# A nanobody on the helical face of a sulfurtransferase

The surface covered by this nanobody, on a sulfurtransferase from Hahellaceae, was mostly helical, with a short loop at one side. It mixed acidic and basic side chains with exposed tryptophan, proline, leucine and valine. The structures and binding effects described here came from calculation, not experiment.

Target sequence: MARTEFPTDKEGFLRDTRDWSESVAHELARAGSIELDPPRLKLLVAARDYYDQYGQAPLARSFVRHCQQQDPAVSSMTLMQYFPPSSQAGSSIKQICRIAGLPKPPGCL

Starting nanobody: QVQLQESGGGLVQAGGSLRLSCAASGSISGVIFATWYRQAPGKQREWVATMTELGILLYASSVEGRFTLSRDNAKNTVYLQMNSLKPEDTAVYYCNLQLKSGRYWGQGTQVTVSS

The two are predicted to dock like this:
């Protein structure tokens, strides 16, 4: 597999969010054993849209509410289905923010 | 630095079609996401569709199967083909391009679907 050419911190967050691209997103996802498909990509697009709109990375409840504006069926279970929580990968929302190239949420490590 | 102009909106009967255009003042070869949003009076902005950098087409469930994204790099233009229009599609439609330099918005084009 190709090595990453973009700097990340120890948790895999981009050090410079301007390094993000769709190819980088796939590499970030594979580092957590996630393969990006259209449903997962929709969640990443929504996360970046949230960040553009509110100026900060989303927390899980706010993100679910944001997604429900277009798809009322989205729930926290939807996030867990696509980005399963684990001790290694962290919460679903942390994984989504990491793979979407967003800064860490305020007050979250 | 990049300016966007939407066009192609108008009044159409339910079941009809429109093609929206988003013409950029500069090259769109560095675009990360090309996105259409819409906003009806008194409602929040709603995501409609995104074309990703690698060409994946993503649609809101409310429009999937009816709307189609495309682009013409030579014309620096992104298109939204809207078929089988419904009154609930009535809104101002906005084009947004995300580049590494930032996000750029058009002024919007009105789409009105009469029953």
């Amino acid at each position: 597999m190709a090595r990453t050419e973009f700097p990340t911190d120890k948790e895999g967050f981009l050090r410079d969010t301007r390094d993000w691209s769709e190819s980088v997103a796939h590499e970030l996802a594979r580092a957590g054993s996630i393969e990006l498909d259209p449903p997962r990509l929709k969640l990443l697009v929504a996360a970046r849209d949230y960040y553009d709109q509110y100026g900060q990375a989303p927390l899980a409840r706010s993100f679910v509410r944001h997604c429900q504006q277009q798809d009322p069926a989205v729930s926290s279970m939807t996030l867990m289905q696509y980005f399963p929580p684990s001790s290694q990968a962290g919460s679903s929302i942390k994984q989504i923010c990491r793979i979407a190239g967003l800064p860490k949420p305020p007050g979250c490590l | 630095q990049v300016q966007l102009q939407e066009s192609g909106g108008g009044l159409v009967q339910a079941g009809g079609s429109l093609r929206l255009s988003c013409a950029a003042s500069g090259s769109i070869s560095g675009v990360i996401f090309a996105t259409w949003y819409r906003q009806a009076p008194g409602k929040q902005r709603e995501w409609v569709a995104t074309m990703t950098e690698l060409g994946i087409l993503l649609y809101a469930s409310s429009v999937e199967g009816r709307f189609t994204l495309s682009r013409d790099n030579a014309k620096n233009t992104v298109y939204l083909q809207m078929n089988s229009l419904k009154p609930e599609d009535t809104a101002v439609y906005y084009c947004n391009l995300q580049l590494k330099s930032g996000r750029y918005w058009g002024q919007g084009t009105q789409v009105t679907v009469s029953s």

Residues are numbered sequentially along each chain, not by an antibody scheme. The binder's CDR1 lay against target W20, and its CDR2 ran from target E22 across P38, L41, K42 and V45. Its framework reached target D49 and Q70, and its CDR3 reached target D52. Each variant was built on and compared with the reference, the best design up to that point.

## CDR2 and the patch around target L41

The first variant combined I56->T in CDR2 with Q98->L in CDR3. Binder I56 had packed against target L41, while Q98 only grazed target R48. Predicted affinity was higher, and this design became the reference. T56 kept the L41 contact with a smaller, more polar side chain, and L98 stayed at the fringe of R48. The contacts did not explain the gain or show which edit supplied it.

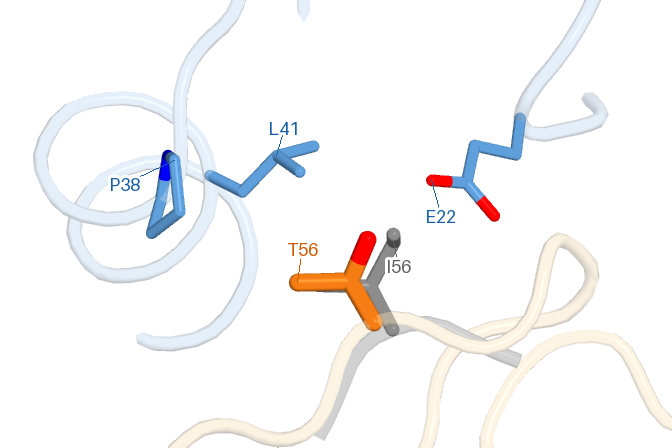
I56->T near target E22, P38 and L41, with the old side chain gray, the new one orange and target residues blue. The close-ups each come from a single predicted structure, whose polar contacts are dashed; a bond that most other predictions lack is treated as absent in the text.

Next came F33->Y, E53->S and L58->V. Binder F33 had rested on target W20 and V45, E53 had made backbone-mediated hydrogen bonds with target E22, and L58 had covered target P38, L41 and K42. Computed binding went down sharply. Y33 exchanged V45 for R48, S53 hardly reached E22, and V58 touched only K42 and V45. Lost hydrogen bonds and thinner nonpolar cover probably outweighed the contacts gained elsewhere.

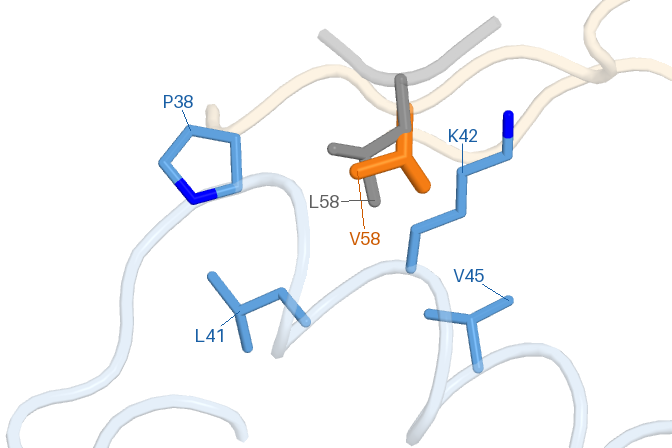
L58->V beside target P38, L41, K42 and V45.

## Around target W20 and E22

F33->W and T52->N changed the binder's phenyl ring on target W20 and V45 and a threonine that packed against and hydrogen-bonded to target E22. The modelled interaction got weaker. W33 reached further, adding target L44, R48 and a hydrogen bond to E22, and N52 kept the threonine's contacts. However, binder E53 and L54 lost their backbone-mediated bonds to E22, suggesting that the larger residues had displaced the loop.

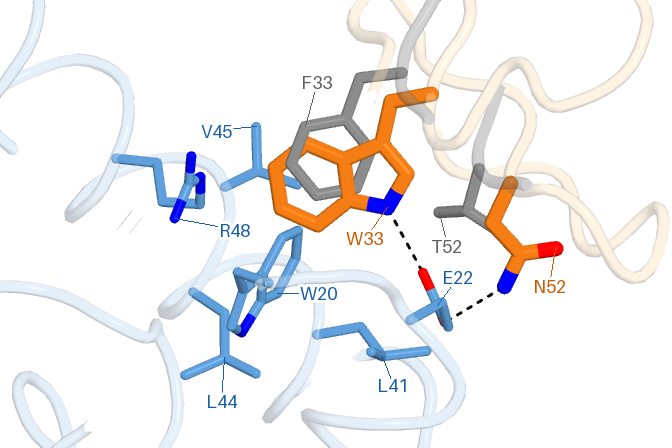
F33->W and T52->N among target W20, E22, L44, V45 and R48.

Another variant paired T52->D, at the binder's hydrogen bond to target E22, with L98->E, at its glancing contact with target R48. The pair was predicted to destabilize the complex severely, and no reliable pose emerged. Aspartate cannot ordinarily donate a hydrogen bond as threonine does, and it may have repelled E22, although the second new acid could also have contributed.

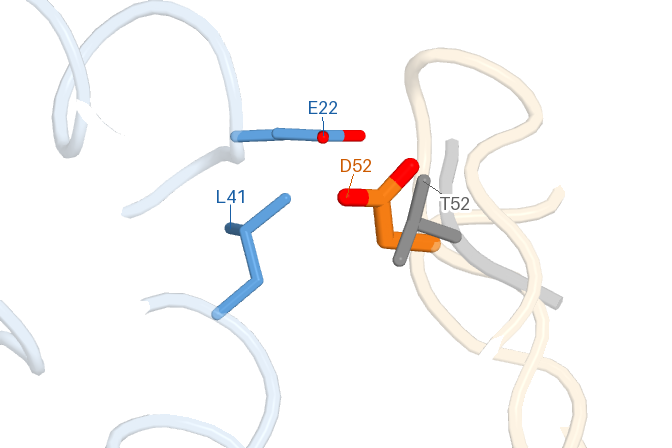
T52->D near target E22 and L41, with the variant laid onto the earlier design's pose.

T52->A and L58->R removed the binder's hydroxyl at target E22 and its leucine over target P38, L41 and K42. Predicted affinity was far lower, and the binder's placement became uncertain. Alanine offers no side-chain hydrogen bond, while arginine would bring positive charge to a largely nonpolar patch beside K42. Either could have been costly.

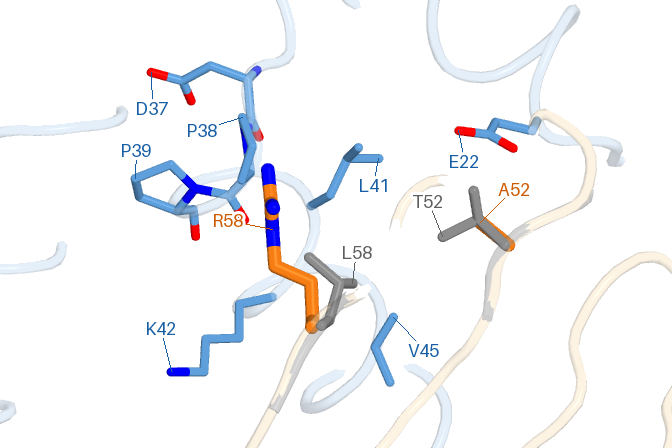
L58->R and T52->A near target E22, P38, L41 and K42, overlaid on the earlier design's pose.

## Along the CDR2 loop

L54->I, T56->S and Y59->W were tried together. Binder L54 had packed on target E22 and bonded to it through the backbone, T56 had touched target L41, and the backbone of Y59 had bonded to target K42. The modelled interaction got much weaker. I54 and W59 preserved those contacts, but S56 left L41 and only brushed E22, and binder T50 came off target V45. Reduced nonpolar packing was a plausible cause, though no edit was isolated.

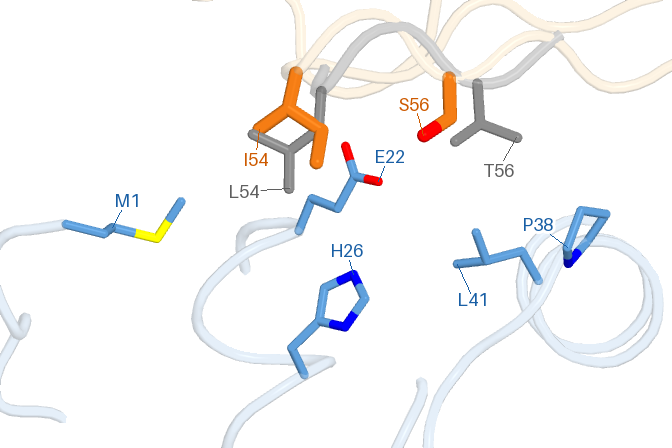
L54->I and T56->S near target E22, H26, P38 and L41.

Three conservative edits followed: E53->D, L57->I and R103->K. Binder E53 had bonded to the backbone of target E22 despite their like charges, L57 had no lasting target contact, and R103 had formed a salt bridge with target D52. Computed binding went up, and all three were carried forward. D53 kept a bond to the E22 backbone and now packed on target S21 and E22. I57 stayed clear of the target, and K103 retained the bridge.

Nearby, binder T56 gained a hydrogen bond to E22, and L54 reached target S23 while giving up its backbone bond. Binder I32 moved from target W20 to S21, and T50 left V45. The shorter acid may have let CDR2 settle closer, but the credit belonged to the set.

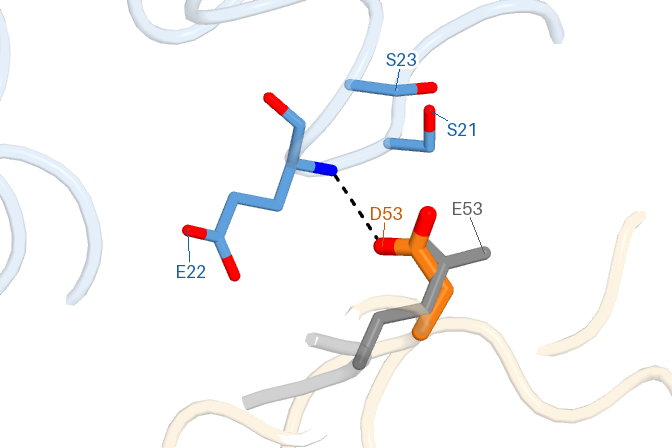
E53->D beside target S21, E22 and S23.

## The rim at target S23 and D19

L54->N and K100->R replaced a binder leucine lying on target E22 and S23 and a lysine salt-bridged to target D19. Predicted affinity was essentially unchanged, so the reference stayed. N54 hydrogen-bonded to S23, and R100 kept the bridge while adding packing and a hydrogen bond to the backbone of target R18. These gains may have been offset by repulsion from R18 and by binder D53 losing its packing on S21 and E22.

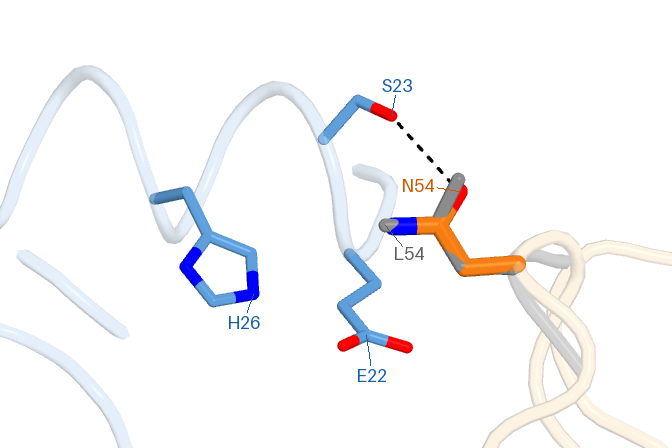
L54->N near target E22, S23 and H26.

## From target S21 across to V45

D53->N and L58->F altered the binder's aspartate against target S21 and E22 and its leucine on target P38, L41 and K42. Computed binding went down steeply. F58 kept the leucine's partners and added V45, but N53 scarcely met S21 or E22. Framework hydrogen bonds from binder Q44 to target Q69 and from W47 to target Q70 also disappeared. Removing a like charge evidently did not suffice, perhaps because the backbone bond was lost or the ring altered the fit.

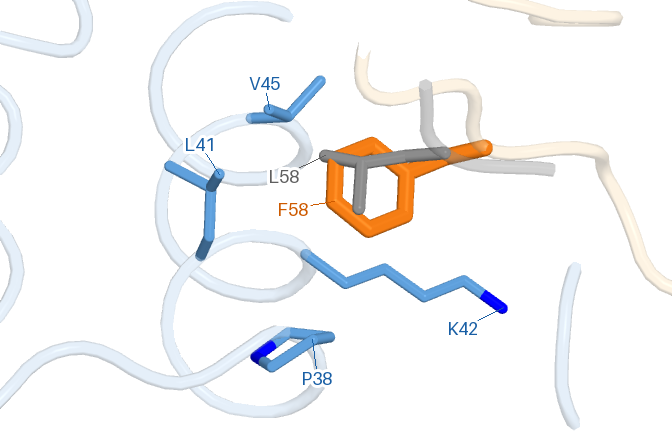
L58->F over target P38, L41, K42 and V45.

D53->Y and L98->Y put aromatic rings where the binder had fitted against target S21 and E22 and skimmed target R48. Predicted affinity was much lower. With no dependable pose, crowding by the rings and loss of the aspartate's hydrogen bond remained only possibilities.

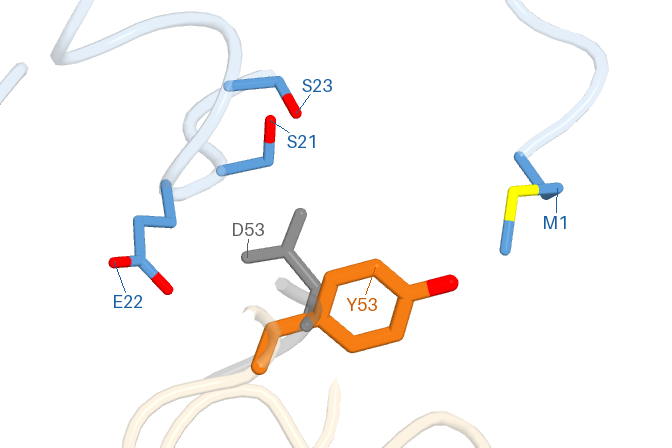
D53->Y near target S21, E22 and S23.

## The acids at target E22 and D52

T52->K and K103->G changed the binder's hydrogen-bond donor to target E22 and its salt-bridge partner for target D52. The modelled interaction became far weaker, with no trustworthy binding geometry. Although lysine complements E22 in charge, it was probably too long for the threonine's place. Glycine might also have loosened CDR3.

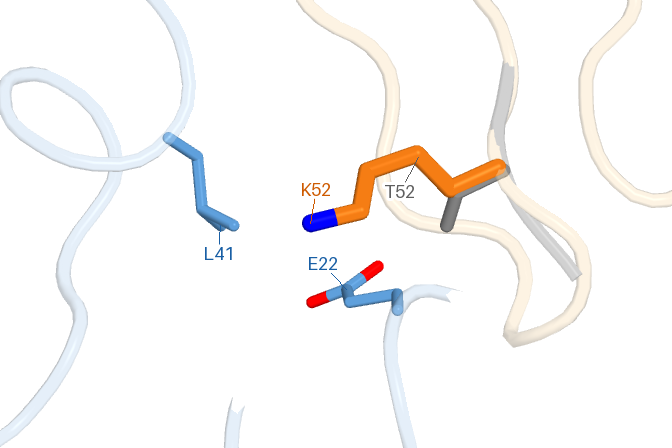
T52->K near target E22 and L41, superimposed on the earlier design's pose.

T52->V, L54->V and L98->I came next. Binder T52 had bonded to target E22, L54 had lain on E22 and S23, and L98 had grazed target R48. These edits were predicted to destabilize the complex greatly. The pose shifted: V52 packed on target W20, V54 had no stable contact, and I98 brushed target D52. Valine resembles threonine in shape but lacks its hydroxyl, so the loop may have lost its hold on E22.

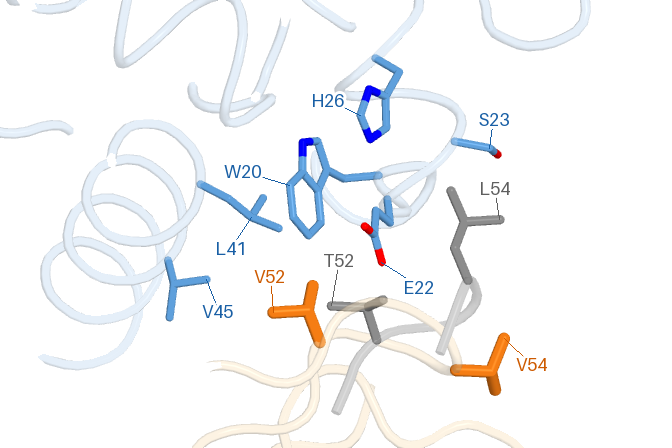
T52->V and L54->V near target W20, E22 and S23.

## The nonpolar contacts and their borders

F33->L and L58->Y edited the binder residues resting on target W20 and V45 and on target P38, L41 and K42. Predicted affinity was lower. L33 kept both partners, whereas Y58 left P38 and L41 and touched K42 and V45. Hydrogen bonds from binder Y59 to K42 and from Q44 to target Q69 were lost. The changed contacts pointed to tyrosine fitting this patch poorly, without proving it.

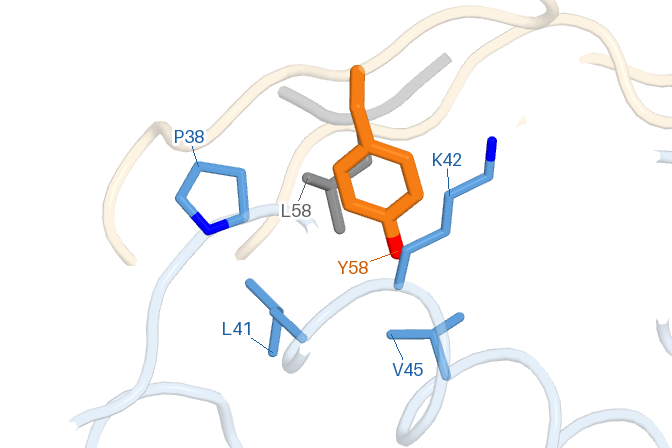
L58->Y beside target P38, L41, K42 and V45.

D53->V and L98->G removed the binder's polar contact at target S21 and E22 and its side chain near target R48. Computed binding went down by a wide margin, and no convincing pose was found. Valine's side chain cannot hydrogen-bond, and glycine may have removed internal support for CDR3.

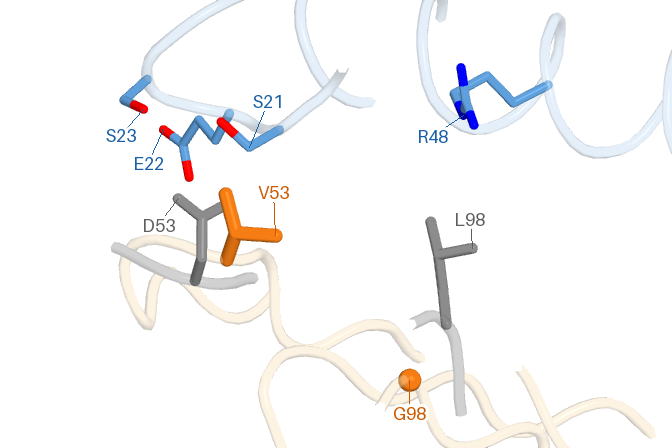
D53->V and L98->G near target S21, E22, S23 and R48.

F33->I and T56->W replaced the binder's ring on target W20 and V45 and a threonine hydrogen-bonded to target E22. The modelled interaction got substantially weaker. I33 touched only W20, while W56 bonded to E22 and packed on E22, P38 and L41. Binder D53 lost its packing on S21 and E22, so the indole may have gained contacts at the expense of the loop's fit.

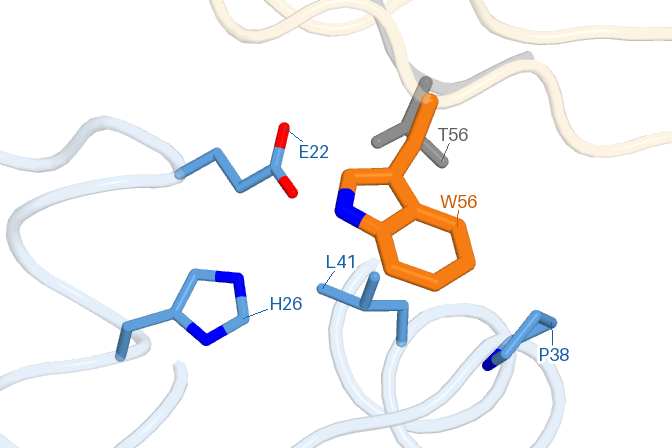
T56->W near target E22, H26, P38 and L41.

F33->L was also combined with K103->S. Binder F33 had touched target W20 and V45, and K103 had made the salt bridge to target D52. This pair was predicted to stabilize the complex and became the reference. L33 packed on W20 alone and S103 only skirted D52, but binder I32 regained W20 and T50 regained V45. The smaller leucine may have let its neighbours approach, and the exposed bridge was apparently dispensable. Since L33 had fared worse alongside Y58, its own contribution remained unresolved.

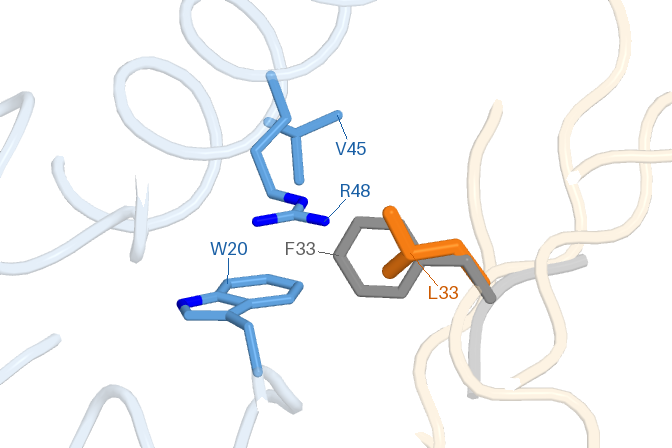
F33->L near target W20, V45 and R48.

## The interface as a whole

That last variant was the best overall, with a confidently modelled interface and much higher predicted affinity than the start. It carried F33->L, E53->D, I56->T, L57->I, Q98->L and R103->S.

Final nanobody: QVQLQESGGGLVQAGGSLRLSCAASGSISGVILATWYRQAPGKQREWVATMTDLGTILYASSVEGRFTLSRDNAKNTVYLQMNSLKPEDTAVYYCNLLLKSGSYWGQGTQVTVSS

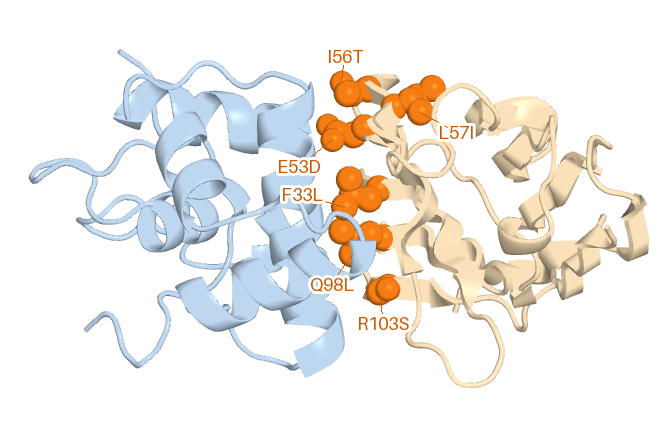
The whole final complex, with the target pale blue, the binder pale orange and side chains that differ from the start as orange spheres.

The predictions favored compact polar binder residues around target E22: threonines at 52 and 56 to donate hydrogen bonds, and aspartate at 53 to meet its backbone. Binder position 54 accommodated leucine or, alongside R100, asparagine. Medium-sized aliphatic residues suited the nonpolar surfaces, with binder I32 and L33 on target W20 and L58 across target P38, L41 and K42. Leucine was also favored at binder 98, despite little direct contact.

The unedited framework held target D49 through binder Y37 and R45, and target Q69 and Q70 through Q44, E46 and W47. Binder K100 paired with target D19, whereas position 103 needed no charge. With the caution that edits always came in groups, the predictions argued against replacing binder T52, D53 or L58, and against tryptophan or tyrosine at binder 33 or tryptophan at 56, where added contacts came with weaker computed binding.